A loop cysteine, the first of a CXXC motif, was the most distinctive residue at the site examined on the disulfide bond formation protein of Brevibacillus choshinensis. The binder was a nanobody, and each set of replacements was made on the best design so far. All structures and effects came from computational assessment of the interface, with nothing measured in the laboratory.

Target sequence: SSQDSKIVYVFSDSCGYCQTFRPTLETVLQEYPQTSVERLDIREERDLKEALRLGAEATPTIFVVRDGTVMDKLEGDVAEAVLRSFFQKKS

Starting nanobody: EVQLVESGGGLVQPGRSLTLSCAASGFGVSLGRMGWYRQAPGKQRELVAAIKRGSTDYADSVKGRFTISRDNAKNSIYLQMNSLRPEDTALYYCALDFRLSSGPITITETYWGQGTQVTVSS

Co-folded model of the target and the binder:
Amino acid sequence: SSQDSKIVYVFSDSCGYCQTFRPTLETVLQEYPQTSVERLDIREERDLKEALRLGAEATPTIFVVRDGTVMDKLEGDVAEAVLRSFFQKKS
Amino acid sequence: EVQLVESGGGLVQPGRSLTLSCAASGFGVSLGRMGWYRQAPGKQRELVAAIKRGSTDYADSVKGRFTISRDNAKNSIYLQMNSLRPEDTALYYCALDFRLSSGPITITETYWGQGTQVTVSS
């Protein structure tokens, strides 16, 4: 099941799309309180290197990661409905 | 550490085939743009073939003769080279490109292997 998976959120506070996306993400995450989210701020060198290792190509990006392997990816400042659909498929 | 290790080069006669391999570590081959480049004596390094997700791209000079492929389980890419010609003689490099866009900033990195020599002569 998806209990072994984690969500990795790749972002930057300097990115306008991320600023717009943040309330969307926070709203959807309230509906999934059991979901653990690791946050990677690409302005921090360690986080940037991990984001690149996972295959991030833009911010914001959300990954589903299981045992170090990317299982799914959602790129961009997507609409709330798209984000909900992504989380429903994960769970 | 991202590392790319090429193998499979050699000396072959015109018309024959070779398969080049590039084993990657420290990065999943499905996650970026990977490709084969070559550099012949006295020439600039040129793209031969690239693969990203389900898309492939080839130099005009190799279309129909060369095929790039990816094996995610072995974390490797390959170049099948058929109908080799003397003008295919070159040092062949495996490369991994990735690019991240974040607002006004674009970050790019390219990793190169050491190269494997292909020589096509009678």
């Amino acid at each position: 099941s998806s209990q072994d998976s984690k969500i990795v959120y790749v972002f930057s506070d300097s990115c306008g799309y991320c600023q717009t996306f943040r309330p969307t993400l926070e709203t959807v995450l309230q509906e999934y309180p059991q979901t653990s989210v690791e946050r990677l701020d690409i302005r921090e060198e360690r986080d940037l290197k991990e984001a690149l290792r996972l295959g991030a190509e833009a911010t914001p990006t959300i990954f589903v990661v299981r045992d170090g392997t990317v299982m799914d990816k959602l790129e961009g400042d997507v609409a709330e409905a798209v984000l909900r659909s992504f989380f429903q498929k994960k769970s | 550490e991202v590392q790319l290790v090429e193998s499979g080069g050699g000396l072959v006669q015109p018309g024959r085939s070779l398969t080049l391999s590039c084993a990657a570590s420290g990065f999943g081959v499905s996650l970026g743009r990977m490709g084969w480049y070559r550099q012949a004596p006295g020439k600039q390094r040129e793209l031969v073939a690239a693969i990203k997700r389900g898309s492939t791209d080839y130099a005009d000079s190799v279309k129909g003769r060369f095929t790039i492929s990816r094996d995610n389980a072995k974390n490797s890419i390959y170049l099948q080279m058929n109908s080799l010609r003397p003008e295919d003689t070159a040092l062949y490099y495996c490369a991994l490109d990735f690019r991240l866009s974040s607002g006004p900033i674009t970050i790019t990195e390219t990793y190169w292997g050491q190269g494997t020599q292909v020589t096509v002569s009678s």

Numbering is sequential along each chain and follows no antibody scheme. All replacements were in the binder.

## Design 1: L100I

L100I changed a CDR3 leucine whose partners were unknown, since the starting nanobody could not be placed reliably on the target. The replacement was predicted to impair binding. The variant's placement was also uncertain, so contacts offered no explanation.

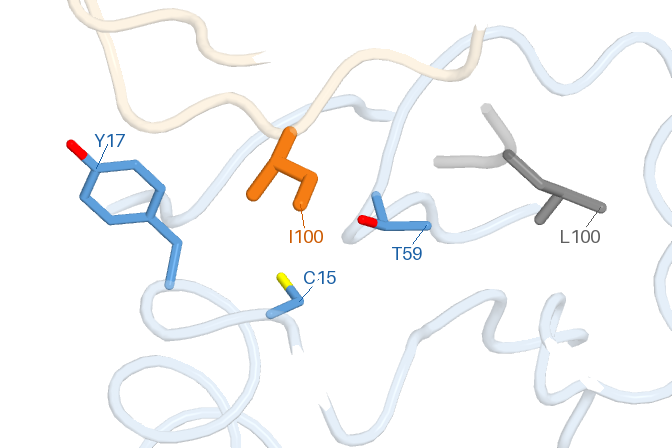
L100I near target C15, Y17 and T59 (blue), with the old side chain (gray) overlaid on the pose of the new one (orange). The close-ups each come from a single predicted structure, whose polar contacts are dashed; the text counts only contacts that most of the models share.

## Design 2: S101R

S101R replaced the adjacent CDR3 serine, which likewise had no assignable contacts. Predicted affinity was slightly higher, and this became the best design so far. A defined pose emerged, with the backbone of R101 hydrogen-bonded to the backbone of target loop residues E57 and T59. Such bonds need no particular side chain, so arginine may have helped indirectly, through the conformation of CDR3.

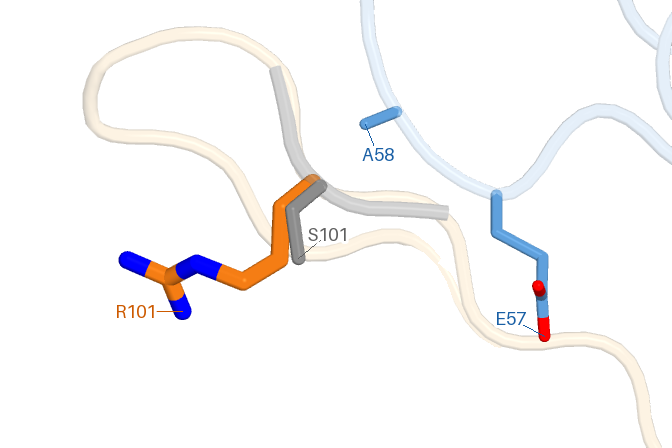
S101R beside target E57 and A58.

## Design 3: K52R/R99W/S102Q

In CDR2, K52 had formed a salt bridge with target E57. In CDR3, R99 had grazed target A56 and E57, while S102 had packed against and hydrogen-bonded to target T59. K52R/R99W/S102Q was predicted to be deleterious. No reliable pose remained. Glutamine may have been too long to reproduce serine's hydrogen bond, although no replacement was tested alone.

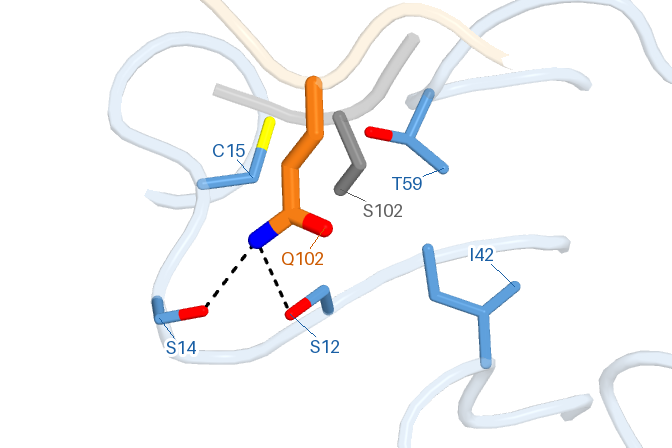
S102Q with target S12, S14, C15, I42 and T59.

## Design 4: G26E/F27E/F98S

G26E/F27E/F98S altered residues facing a target helix. In CDR1, G26 had brushed target R53, and F27 both L52 and R53, while F98 in CDR3 had rested on target L52. The combination was predicted to diminish binding greatly. The pose became uncertain, plausibly because removing both aromatic rings stripped hydrophobic cover from that leucine.

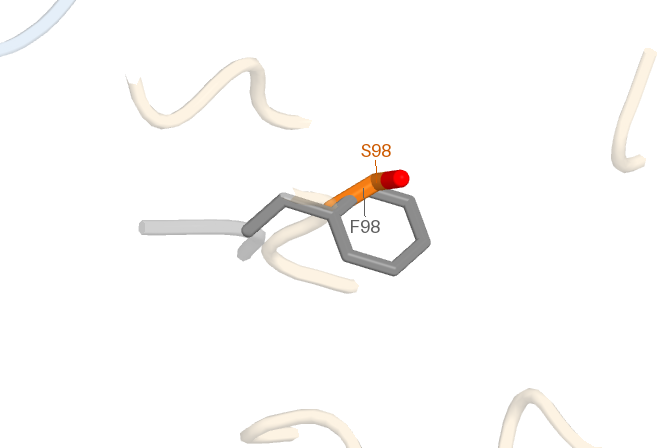
F98S, with the old binder overlaid on the new pose and no target residue near enough to draw.

## Design 5: L100I

L100I was tried again, now alongside R101, where L100 had nestled among target I42, L52, A56, E57 and A58. Predicted affinity was lower. The binder lost its defined placement. Isoleucine is as hydrophobic as leucine but branches closer to the backbone, which may have fitted this hollow less well in this background.

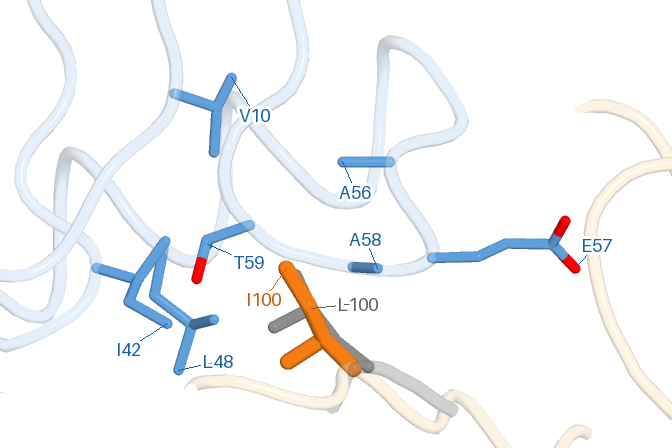
L100I among target V10, I42, L48, A56, E57, A58 and T59.

## Design 6: F98T

F98T exchanged the CDR3 ring lying against target L52 for a small polar side chain. It was predicted to be harmful, and the model gave no dependable pose. Threonine probably offered too little nonpolar surface to cover the leucine, which suggested that F98S had contributed to the loss in design 4.

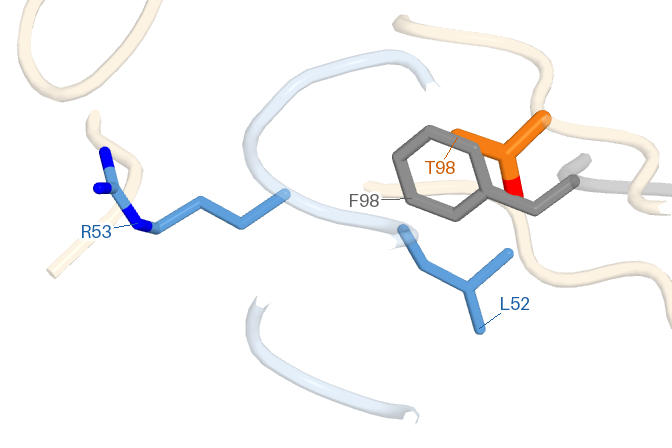
F98T beside target L52 and R53.

## Design 7: G26R/R99Y/E109M

G26R/R99Y/E109M changed two marginal contacts, G26 with target R53 and R99 with target A56 and E57, along with CDR3 residue E109, which had leaned on target L52. Together the replacements were predicted to impair binding. Without a trustworthy pose, the loss could not be traced to any one of them.

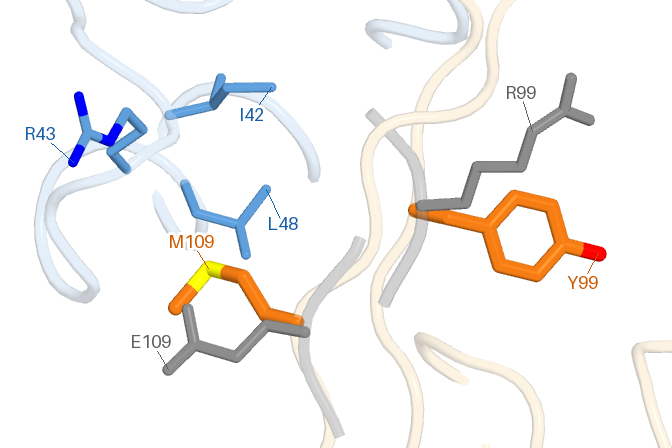
E109M and R99Y near target I42, R43 and L48, with the old binder overlaid on the new pose.

## Design 8: G26W/L31K/F98I

In CDR1, G26 had lightly touched target R53, and L31 had skimmed target L54 and G55, while F98 in CDR3 had covered target L52. G26W/L31K/F98I was predicted to be neutral and was not kept.

W26 hydrogen-bonded to the backbone of target L52 and R53 and lay against R53 and G55. K31 met target E57, and F27 reached target L54, G68 and T69. However, I98 only grazed target L52 and A56, and binder K52 lost its salt bridge. The gains in CDR1 may have offset these losses.

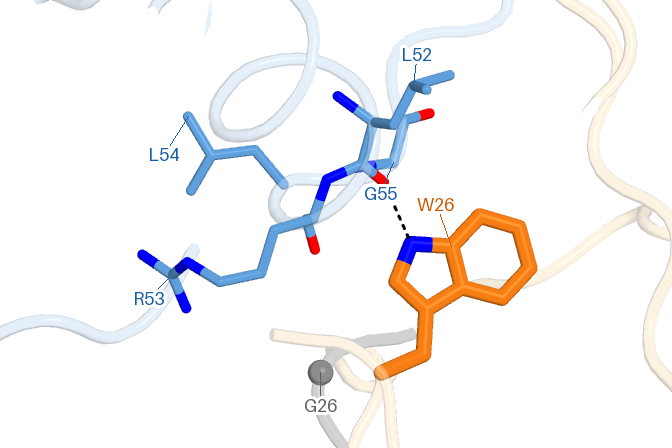
G26W with target L52, R53, L54 and G55, the old binder overlaid on the new pose.

## Design 9: L100I/R101L/I105E

L100I/R101L/I105E lay wholly in CDR3. L100 had filled the hollow between target I42, L52 and A58, R101 had paired with the target backbone, and I105 had lacked a steady partner. The set was predicted to diminish binding. No pose could be assigned. This resembled L100I alone, though the other replacements may have contributed.

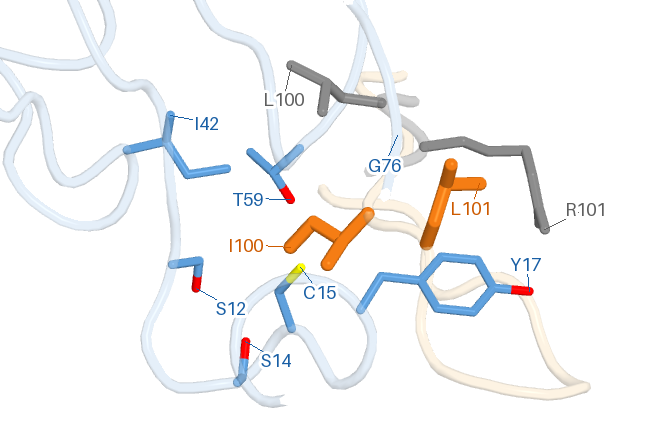
L100I and R101L near target C15, Y17, I42 and T59, with the old binder overlaid on the new pose.

## Design 10: I107Y

I107Y enlarged a CDR3 residue that had sat against target L48. Predicted affinity was essentially unchanged, and isoleucine was retained. The tyrosine reached both I42 and L48 of the target, but binder E109 now lay close to target E45. Repulsion between these acids may have cancelled the added packing.

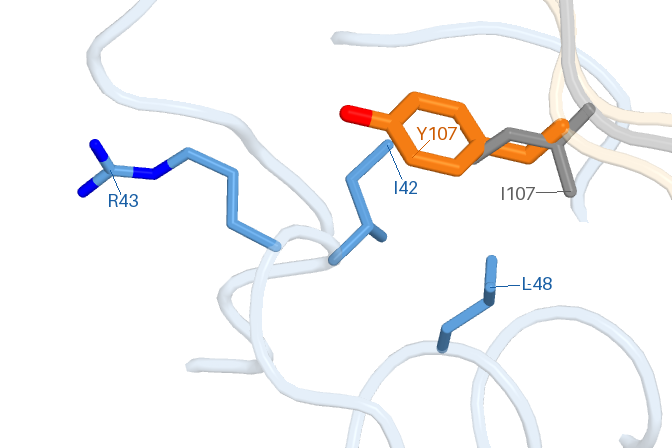
I107Y with target I42, R43 and L48.

## Design 11: R99H

R99H replaced the CDR3 arginine that had made glancing contact with target A56 and E57. It was predicted to be harmless but was not carried forward. Histidine touched the same residues just as lightly, suggesting that this side chain contributed little. Elsewhere, binder E1 gained a salt bridge with target K49, and E109 left target L52.

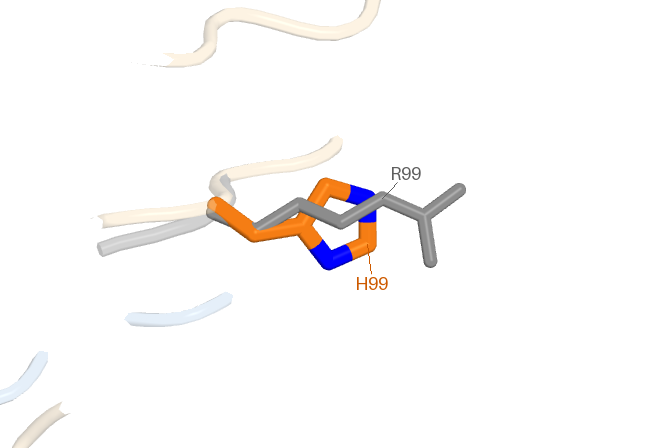
R99H, with no target residue close enough to show.

## Design 12: R101L

R101L altered the CDR3 residue whose backbone had bonded to target E57 and T59. The effect was predicted to be neutral, so arginine stayed. Leucine preserved those bonds and added packing against target A58, while binder L31 settled on target L54. The position evidently worked through its main chain and did not require a positive charge.

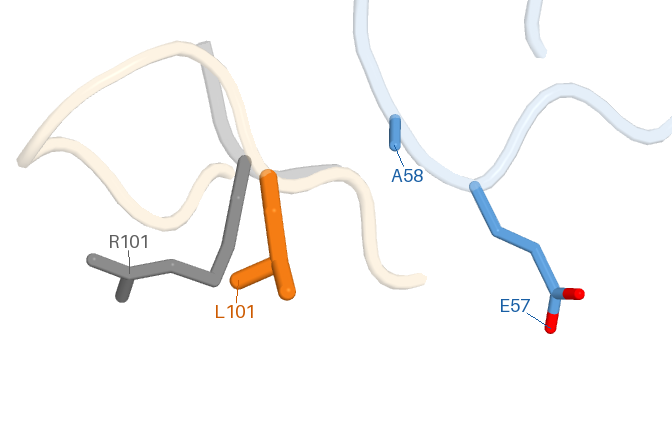
R101L beside target E57 and A58.

## Design 13: F27W/L100K/G103L

F27W/L100K/G103L changed the well-packed L100 and two peripheral residues: F27, near target L52 and R53, and CDR3 residue G103, which had just reached target C15. This design was predicted to be strongly deleterious. It had no credible pose. Burying a lysine charge between target I42 and L52 would be costly, although added bulk at the other positions could also have mattered.

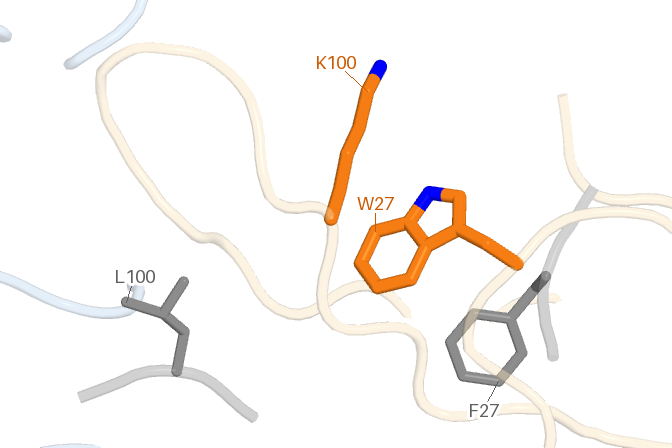
L100K and F27W, with the old binder overlaid on the new pose and no target residue within drawing distance.

## Design 14: L100I/I105E/E109R

Before L100I/I105E/E109R, L100 had occupied its hollow, I105 had made no lasting contact, and E109 had rested on target L52. The combination was predicted to boost binding and became the best design so far.

R109 formed a salt bridge with target E45 and lay along L48 and L52. I100 kept the leucine's contacts except target L52, and E105 found no steady partner. Binder F27 now packed against target L52 and R101 against A58, while I107 moved from target L48 to I42. Because L100I and I105E had also appeared in the unfavorable design 9, the charge reversal facing E45 was the likeliest source of the gain, although it was never isolated.

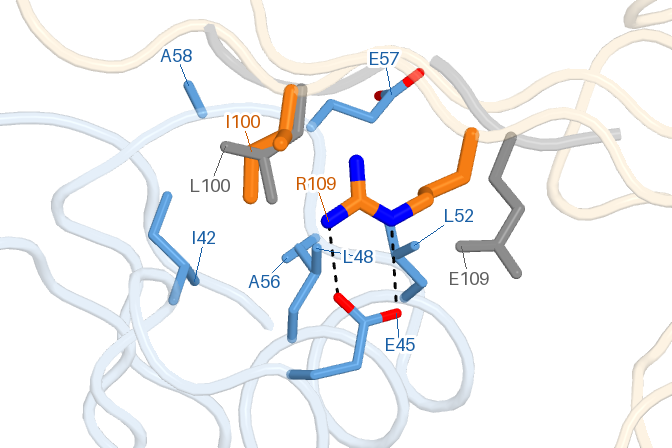
L100I and E109R with target I42, E45, L48, L52, A56, E57 and A58.

## Design 15: F27D

F27D put a short acid in place of the CDR1 ring that had lain against target L52 and R53. It was predicted to improve binding and was kept.

D27 made a salt bridge and a backbone hydrogen bond with target K49. Binder L31 moved onto target L52, and F98 onto L48 and K49. Binder K52 and R53 lost their salt bridges with target E57, and I100 left target A56. Charge pairing and closer packing along the helix apparently outweighed these losses. The similar F27E in design 4 may have been masked by its accompanying replacements, or glutamate may have fitted less well.

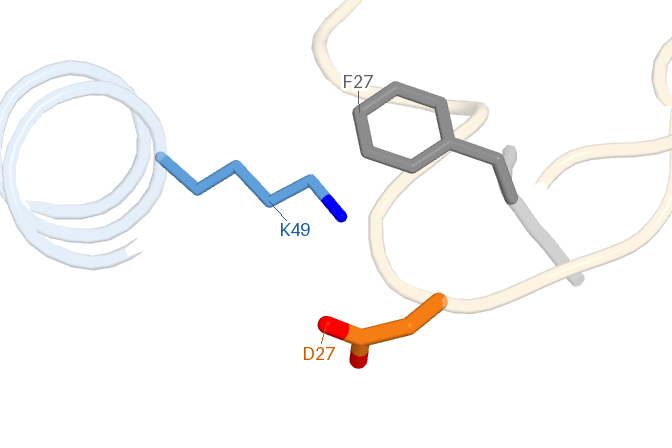
F27D beside target K49.

## What the predictions favored

Design 15 was the best overall, carrying F27D/L100I/S101R/I105E/E109R. Its predicted affinity was far higher than that of the starting nanobody, although the interface was modelled with only moderate confidence.

Final nanobody: EVQLVESGGGLVQPGRSLTLSCAASGDGVSLGRMGWYRQAPGKQRELVAAIKRGSTDYADSVKGRFTISRDNAKNSIYLQMNSLRPEDTALYYCALDFRIRSGPETITRTYWGQGTQVTVSS

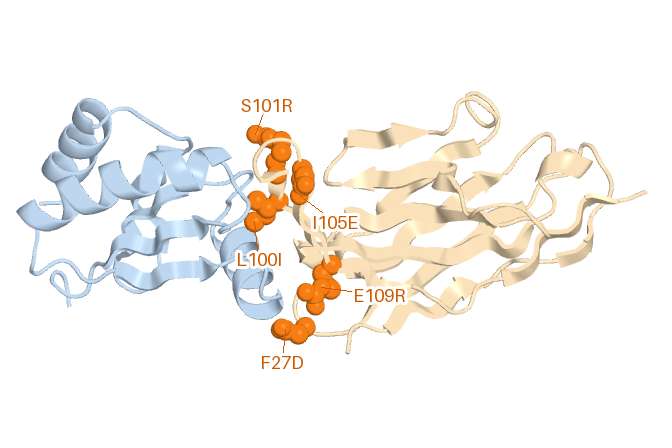
The final complex, with the target pale blue, the binder pale orange and side chains that differ from the start as orange spheres.

The predictions favored a hydrophobic center flanked by complementary charges. Binder L31, F98, I100 and I107 covered the patch formed by target I42, L48, A51, L52 and A58. At its edges, an acid at binder position 27 paired with target K49, while arginine at 109 paired with target E45, to which binder Y111 also hydrogen-bonded. The target loop was held by the backbone of position 101, where arginine and leucine served about equally, and by a hydrogen bond from the small, polar S102 to target T59.

The predictions disfavored small polar residues at binder position 98 and, on evidence from combined replacements only, a charge at 100 or a longer side chain at 102. Position 100 was sensitive even to shape: isoleucine alone was predicted to be harmful relative to leucine, and was accommodated only in designs that also carried R109.